Substitutions in a nanobody directed at a Mesorhizobium RelE/ParE toxin

The target was a RelE/ParE family toxin from a type II toxin-antitoxin system of an unclassified Mesorhizobium. The site was a mostly helical surface that mixed aromatic, aliphatic and charged side chains.

Target sequence: MRLVWTTSAKQDLGEIVTYIWYDSPSAAKRIRERVEKTTRYLRSQPYMGRVGELPDTREAFVPPSYRIVYRISDGTVSILRVLHTSRQWPPGPDAPADESS

Starting nanobody (VHH, 122 residues): QVQLQESGGGSVQAGGSLKLSCAASGRTSSTNSIGWFRQAPGQDREFVATIFWSGGTYYADSVKGRFTISRDNAKNTGYLQMNSLKPEDTAVYYCAAHSNDWGSIPPRYQYWGQGTQVTVSS

In silico complex, binder last:
Amino acid sequence: MRLVWTTSAKQDLGEIVTYIWYDSPSAAKRIRERVEKTTRYLRSQPYMGRVGELPDTREAFVPPSYRIVYRISDGTVSILRVLHTSRQWPPGPDAPADESS
Amino acid sequence: QVQLQESGGGSVQAGGSLKLSCAASGRTSSTNSIGWFRQAPGQDREFVATIFWSGGTYYADSVKGRFTISRDNAKNTGYLQMNSLKPEDTAVYYCAAHSNDWGSIPPRYQYWGQGTQVTVSS
């Protein structure tokens, strides 16, 4: 299947890697590699993730503490978000205006 | 292209406070964080703080508990509230922005302001 990244997902990855890099460049490299590997696996096995909280979404775990939120449509796997597992998703009732940021 | 302009610098006595602003214009959707750096005479530029689009923050140890970074996304403006200022905080303060989409290592700061002077007298 085709693999595409939304703007929000690219920004999520950038934030995660940058945040970790300030503490550990090697840990930042490892998490980036694990995310990239998981997205390649999703191209060949798009239904491997669990059904997500939002309609038409699925979630794949990236060890040790991240998840990929994605959608399958029209022969394409769309990476929607990359989130720390402790981060609330979907956004709470006090933040309905912009779920992509 | 993104243009950054700092404001709010000036002179203050030790223990005082200042609030810096960083106004961003241009294609601001191509950036996902605003950071602050500083450079004292004869020293290398030093990281101070960053705020991400998500609202996450990271601070250098030398400023934790004294400085607070924030932003107003509707105005494309970042802020650095500096409290309990010390003479060691005297420097030119620069705001910077980067998109770091795809998680480049090291993170690249692509856009820089011209700097604003902060002077803290004892």

All structures were predicted, and all outcomes were computed from them rather than measured. Numbering is sequential along each chain and follows no antibody scheme. Each variant was made from the working design, the best nanobody up to that point. Initially this was the starting sequence, which had no reliable placement on the target.

The first variant put tryptophan in place of Phe52 in CDR2 and leucine in place of Ser104 in CDR3, neither of which had assignable contacts. The predicted outcome was no real change in binding, and the pair was not kept. Trp52 lay against target Glu15, Thr18 and Tyr19, suggesting room for a large ring, while Leu104 only grazed target Arg32.

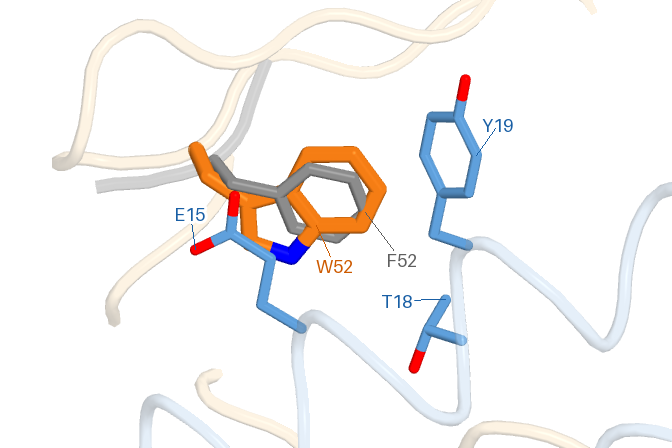
Tryptophan in place of Phe52 with target Glu15, Thr18 and Tyr19, the old side chain in gray, the new in orange and the target residues in blue. Only one of the repeated predictions is pictured each time, with dashes for its possible hydrogen bonds; the text counts only contacts that most of the models share.

Leucine went in place of both Thr50 and Phe52 in CDR2. Predicted affinity was similar to that of the working design, which was retained. Leu50 met target Tyr22, and Leu52 met target Glu15 and Tyr19, so aliphatic side chains could apparently reach these tyrosines without a net benefit.

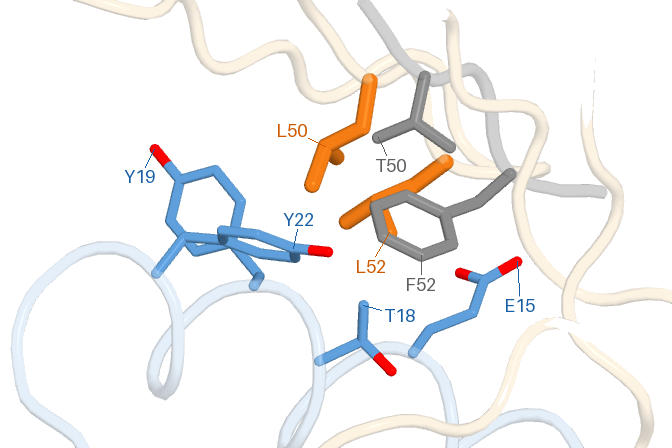
Leucine in place of Phe52 and Thr50, with target Glu15, Thr18, Tyr19 and Tyr22.

Tyrosine in place of Phe52 was paired with leucine in place of Pro107 in CDR3. Following these substitutions, the modelled complex was less stable. The variant could not be placed reliably, so contacts offered no explanation.

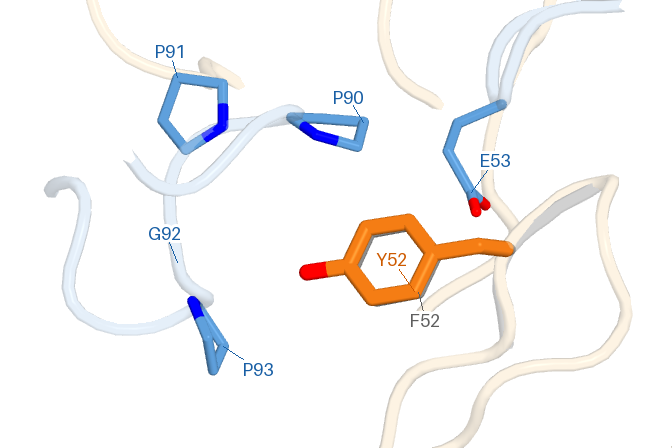
Tyrosine in place of Phe52, with the earlier binder overlaid on the new pose beside target Glu53, Pro90, Pro91, Gly92 and Pro93.

Aspartate was tried in place of Ser29 in CDR1, with threonine in place of Asp101 in CDR3. In short, predicted binding was likely unchanged, and neither was adopted. Asp29 brushed target Gln11 and Thr101 rested on target Lys10, contacts perhaps too modest to matter.

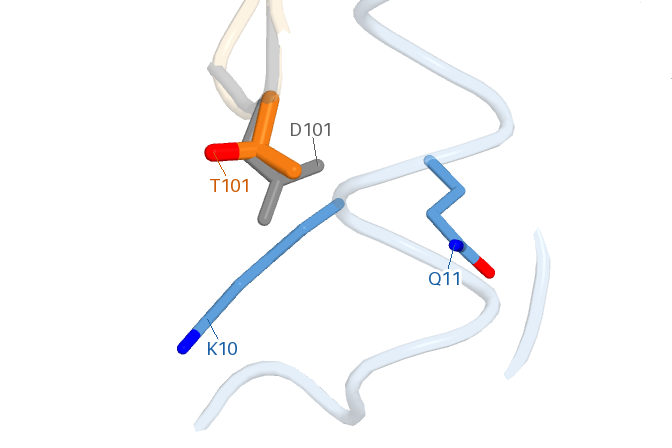
Threonine in place of Asp101, with target Lys10 and Gln11.

Valine in place of Ser29 was combined with tyrosine in place of Pro106 in CDR3. Predicted binding went down, and no dependable pose emerged to show why.

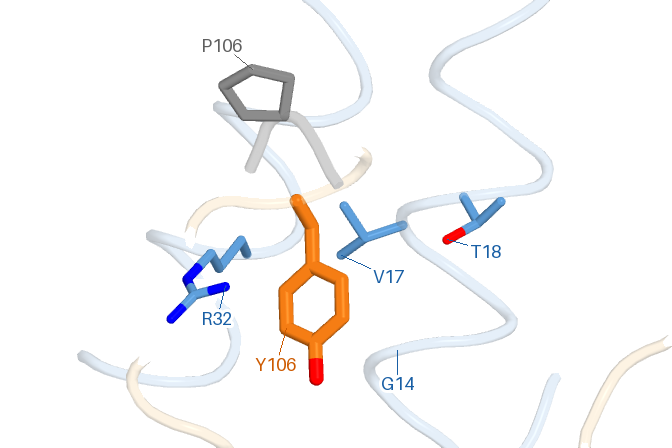
Tyrosine in place of Pro106, with the earlier binder overlaid on the new pose beside target Gly14, Val17, Thr18 and Arg32.

Tyrosine went in place of both Asp101 and Trp102 in CDR3. The computed outcome was no real change in binding, and the working design stood. The nanobody's position remained uncertain.

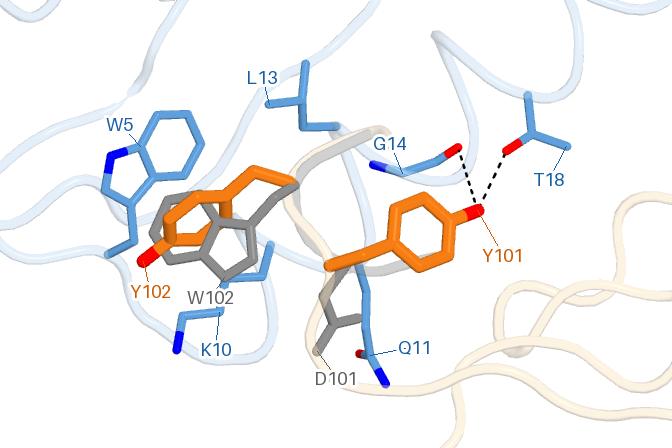
Tyrosine in place of Trp102 and Asp101, with target Trp5, Lys10, Gln11, Leu13, Gly14 and Thr18.

Another CDR3 variant had serine in place of Asp101 and lysine in place of Pro107. Its predicted affinity was lower than the working design's. The pair made the loop more positive and probably more flexible, but without a trustworthy pose neither effect could be tied to the loss.

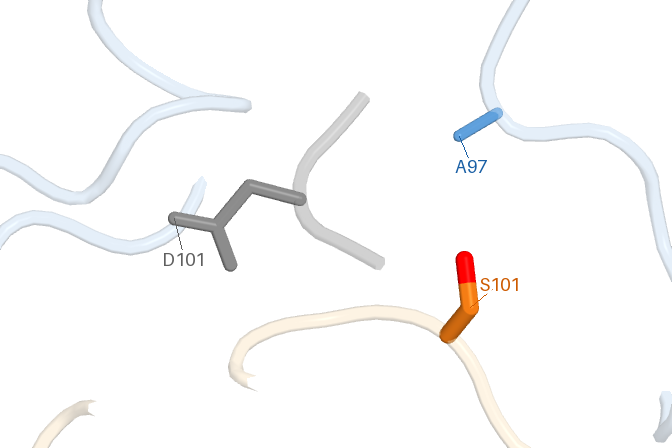
Serine in place of Asp101, with the earlier binder overlaid on the new pose beside target Ala97.

Threonine in place of Trp53 in CDR2 came with serine in place of Asn100 and glutamine in place of Pro107 in CDR3. After these substitutions, the complex was predicted to be less stable. The interface was again too uncertain to interpret.

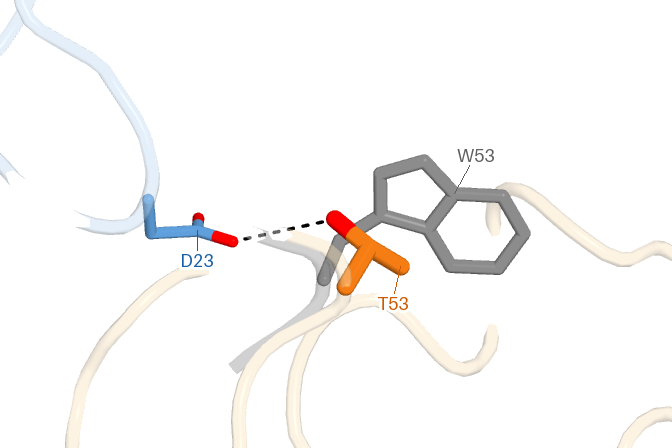
Threonine in place of Trp53, with the earlier binder overlaid on the new pose beside target Asp23.

Arginine went in place of Thr31 in CDR1 and glutamate in place of Pro106, two residues without defined contacts. In brief, the prediction was likely better binding, and this variant became the working design. It adopted a defined pose, with Glu106 against target Trp21 and Arg31 lightly touching target Gln11 and Asp98. These long side chains may have helped locate the nanobody at separate points on the site, although their contributions were not isolated.

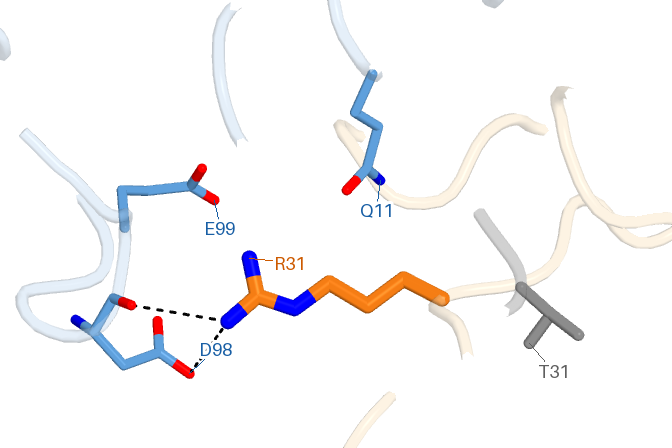
Arginine in place of Thr31, with target Gln11, Asp98 and Glu99.

The next variant had arginine in place of Phe52 and methionine in place of Tyr58, both in CDR2. Phe52 had covered target Glu15, Thr18 and Tyr19, while Tyr58 had lain against target Tyr19, Tyr22 and Asp23 and hydrogen-bonded to that aspartate. Predicted binding fell sharply. The defined pose was lost, plausibly because two rings facing the target's tyrosines gave way to flexible chains, one of them charged.

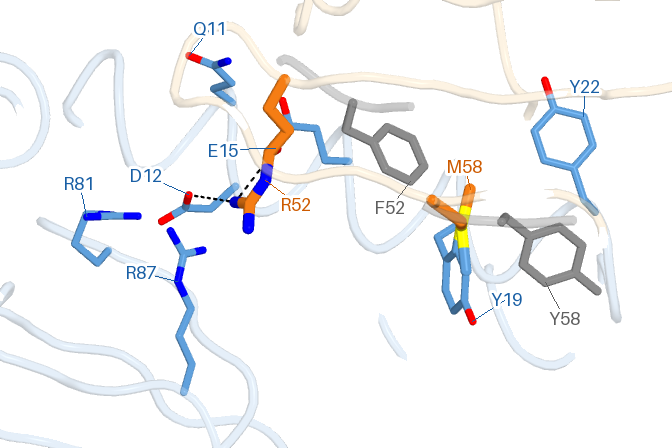
Arginine in place of Phe52 and methionine in place of Tyr58, with target Gln11, Asp12, Glu15, Tyr19, Tyr22, Arg81 and Arg87.

CDR3 then received valine in place of Asn100, phenylalanine in place of Trp102 and glutamate in place of Ile105. Asn100 had touched target Gly14, and Ile105 target Val17 and Arg32. Trp102 had sat against target Trp5, Lys10 and Leu13, with a backbone hydrogen bond to target Arg32. The predicted outcome was a gain in binding, and all three were carried forward.

Val100 extended its contact to target Gln11, and Phe102 preserved the tryptophan's interactions. Glu105 lay along target Val17, Trp21, Ala28, Lys29 and Arg32, forming a salt bridge with that arginine and a backbone hydrogen bond to target Thr18. An acid probably suited this basic patch, but the gain belonged to the three substitutions together.

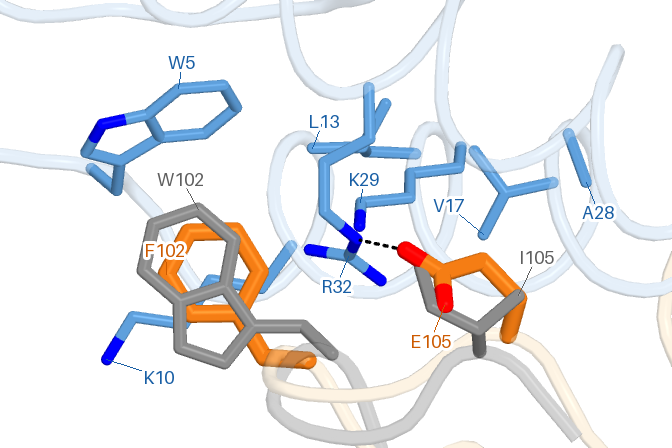
Glutamate in place of Ile105 and phenylalanine in place of Trp102, with target Trp5, Lys10, Leu13, Val17, Ala28, Lys29 and Arg32.

Leucine was tried in place of both Phe52 and Glu105, with histidine in place of Trp53. Phe52 had contacted target Glu15, Thr18 and Tyr19, Trp53 had made a backbone hydrogen bond to target Glu15, and Glu105 had paired with target Arg32. Predicted affinity was far lower than the working design's. His53 kept the backbone bond, but Leu52 no longer reached target Thr18, and Leu105 lost the salt bridge, the bond to target Thr18 and contact with target Val17 and Trp21. Binder Tyr58 also lost its hydrogen bond. These losses presumably outweighed new hydrogen bonds from binder Arg31 to target Ser8 and Gln11.

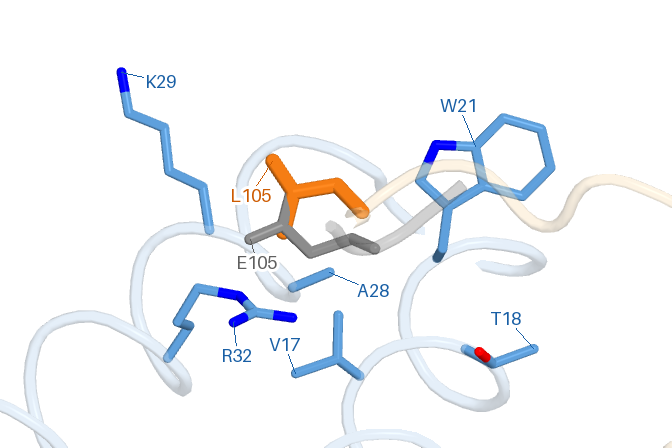
Leucine in place of Glu105, with target Val17, Thr18, Trp21, Ala28, Lys29 and Arg32.

Leucine in place of Phe52 was next combined with glutamate in place of Ser104, which had made a backbone hydrogen bond to target Arg32. Following this pair, the modelled complex was much less stable. Leu52 again missed target Thr18, and Glu104 lost the backbone bond and merely skimmed target Val17. Binder Tyr58 and Glu105 lost hydrogen bonds too. Since Leu52 had been tolerated alongside Leu50 in the starting sequence, the cost may have come from disturbing CDR3, or from a greater need for the ring in this interface.

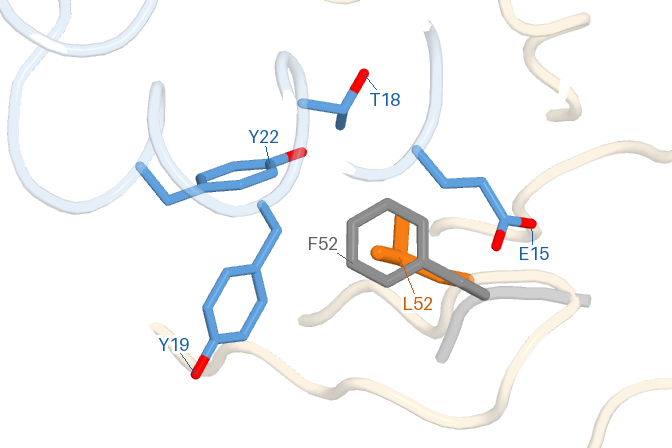
Leucine in place of Phe52, with target Glu15, Thr18, Tyr19 and Tyr22.

Serine went in place of Arg31 and glutamine in place of Glu105. The old residues had formed salt bridges with target Asp98 and Arg32, and backbone hydrogen bonds with target Gln11 and Thr18, respectively. Put briefly, binding was expected to be far worse. No reliable pose remained. Glutamine has nearly the shape of glutamate, so the loss of charge at one or both positions was a reasonable explanation.

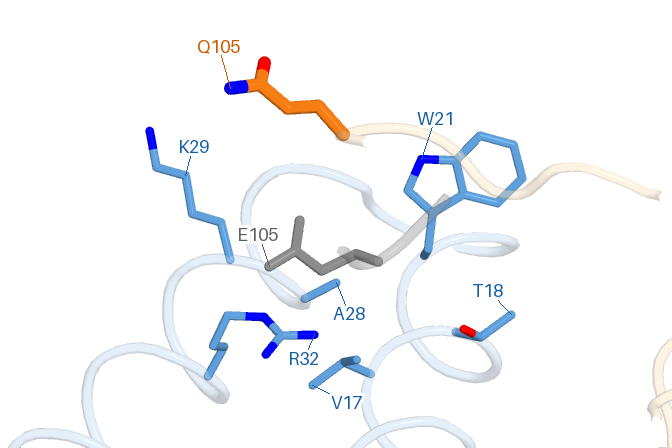
Glutamine in place of Glu105, overlaid on the earlier design's pose with target Val17, Thr18, Trp21, Ala28, Lys29 and Arg32.

Valine in place of both Phe52 and Pro107 accompanied histidine in place of Trp53. The two CDR2 residues had engaged the surface around target Glu15, and Pro107 had nestled against target Thr18, Trp21 and Tyr22. Computed binding dropped steeply, and the nanobody could no longer be placed with confidence. Proline both stiffens a loop and stacks well on aromatic rings, so its removal may have compounded the shrinking of the CDR2 side chains.

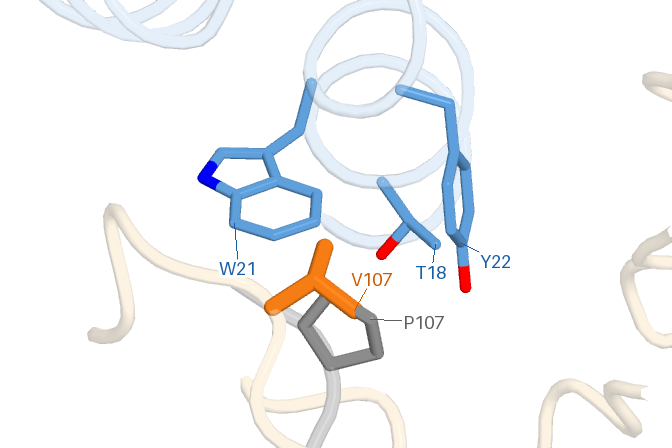
Valine in place of Pro107, with target Thr18, Trp21 and Tyr22.

Asparagine was put back in place of Val100, with isoleucine in place of Tyr109 in CDR3. Val100 had touched target Gln11 and Gly14, and Tyr109 had hydrogen-bonded to target Tyr22. The predicted outcome was a large loss of binding, with no dependable pose. Asn100 had been compatible with a defined pose earlier, which pointed tentatively to the loss of the tyrosine, whose hydroxyl isoleucine lacks.

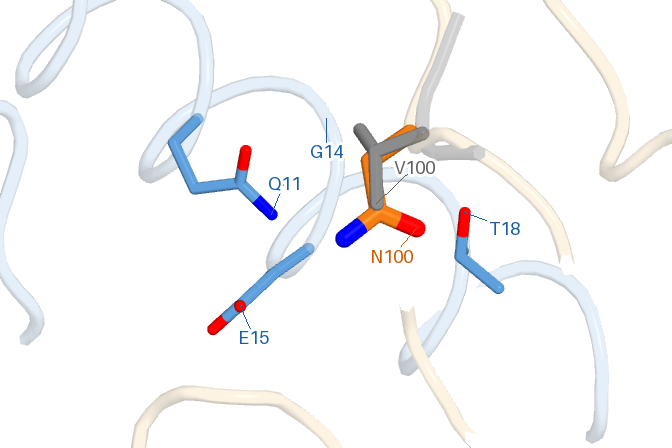
Asparagine in place of Val100, with target Gln11, Gly14, Glu15 and Thr18.

Glutamate went in place of both Ser99 and Gly103 in CDR3. Ser99 had made no consistent target contact, and Gly103 had only grazed target Arg32. Predicted affinity was higher than the working design's, and both were kept. Direct contacts did not explain this, since Glu99 still had no steady partner and Glu103 still only grazed the arginine. Elsewhere, binder Arg31 gained a salt bridge with target Asp12 and traded its backbone bond to target Gln11 for side-chain bonding and packing. Binder Tyr58 lost its bond to target Asp23, and binder Glu105 its contact with target Trp21. The acids may have acted through loop shape or longer-range attraction.

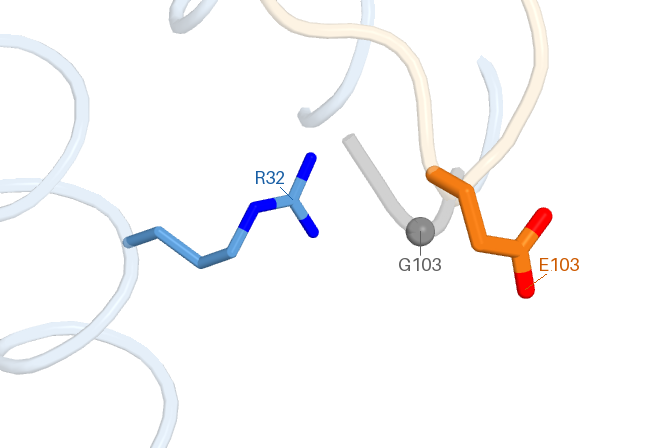
Glutamate in place of Gly103, with target Arg32.

This variant was the best overall, with far better predicted binding than the start and a modelled interface of moderate confidence. It carried the new residues Arg31, Glu99, Val100, Phe102, Glu103, Glu105 and Glu106.

Final sequence: QVQLQESGGGSVQAGGSLKLSCAASGRTSSRNSIGWFRQAPGQDREFVATIFWSGGTYYADSVKGRFTISRDNAKNTGYLQMNSLKPEDTAVYYCAAHEVDFESEEPRYQYWGQGTQVTVSS

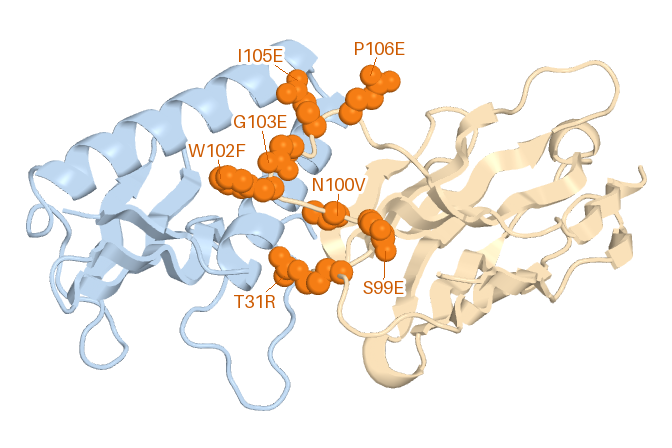
The whole final complex, with the target in pale blue, the binder in pale orange and the side chains that differ from the start as orange spheres.

No substitution was tested alone, so preferences at individual positions remained inferences. The predictions favored rings against the target surface formed by Thr18, Tyr19, Trp21 and Tyr22. Binder Phe52, Tyr58 and Pro107 supplied them, supported by Phe47, Thr50, Glu106 and a hydrogen bond from Tyr109. They also favored an aromatic residue at binder position 102 against target Trp5, Lys10 and Leu13, and a compact nonpolar one at position 100 over target Gly14.

Around this packing, the predictions favored complementary charges: arginine at binder position 31 near target Gln11 and Asp12, despite nearby target Arg81, and an acidic CDR3 with Glu105 facing target Lys29 and Arg32. Its salt bridge in the final model was to the lysine. Backbone hydrogen bonds tied binder Trp53 and Ser54 to target Glu15, and binder Phe102 and Ser104 to target Arg32. The predictions disfavored every variant that replaced binder Pro107 and, once a pose was established, the combinations that neutralized Arg31 or Glu105, removed the rings of Phe52, Tyr58 or Tyr109, or put glutamate in place of Ser104.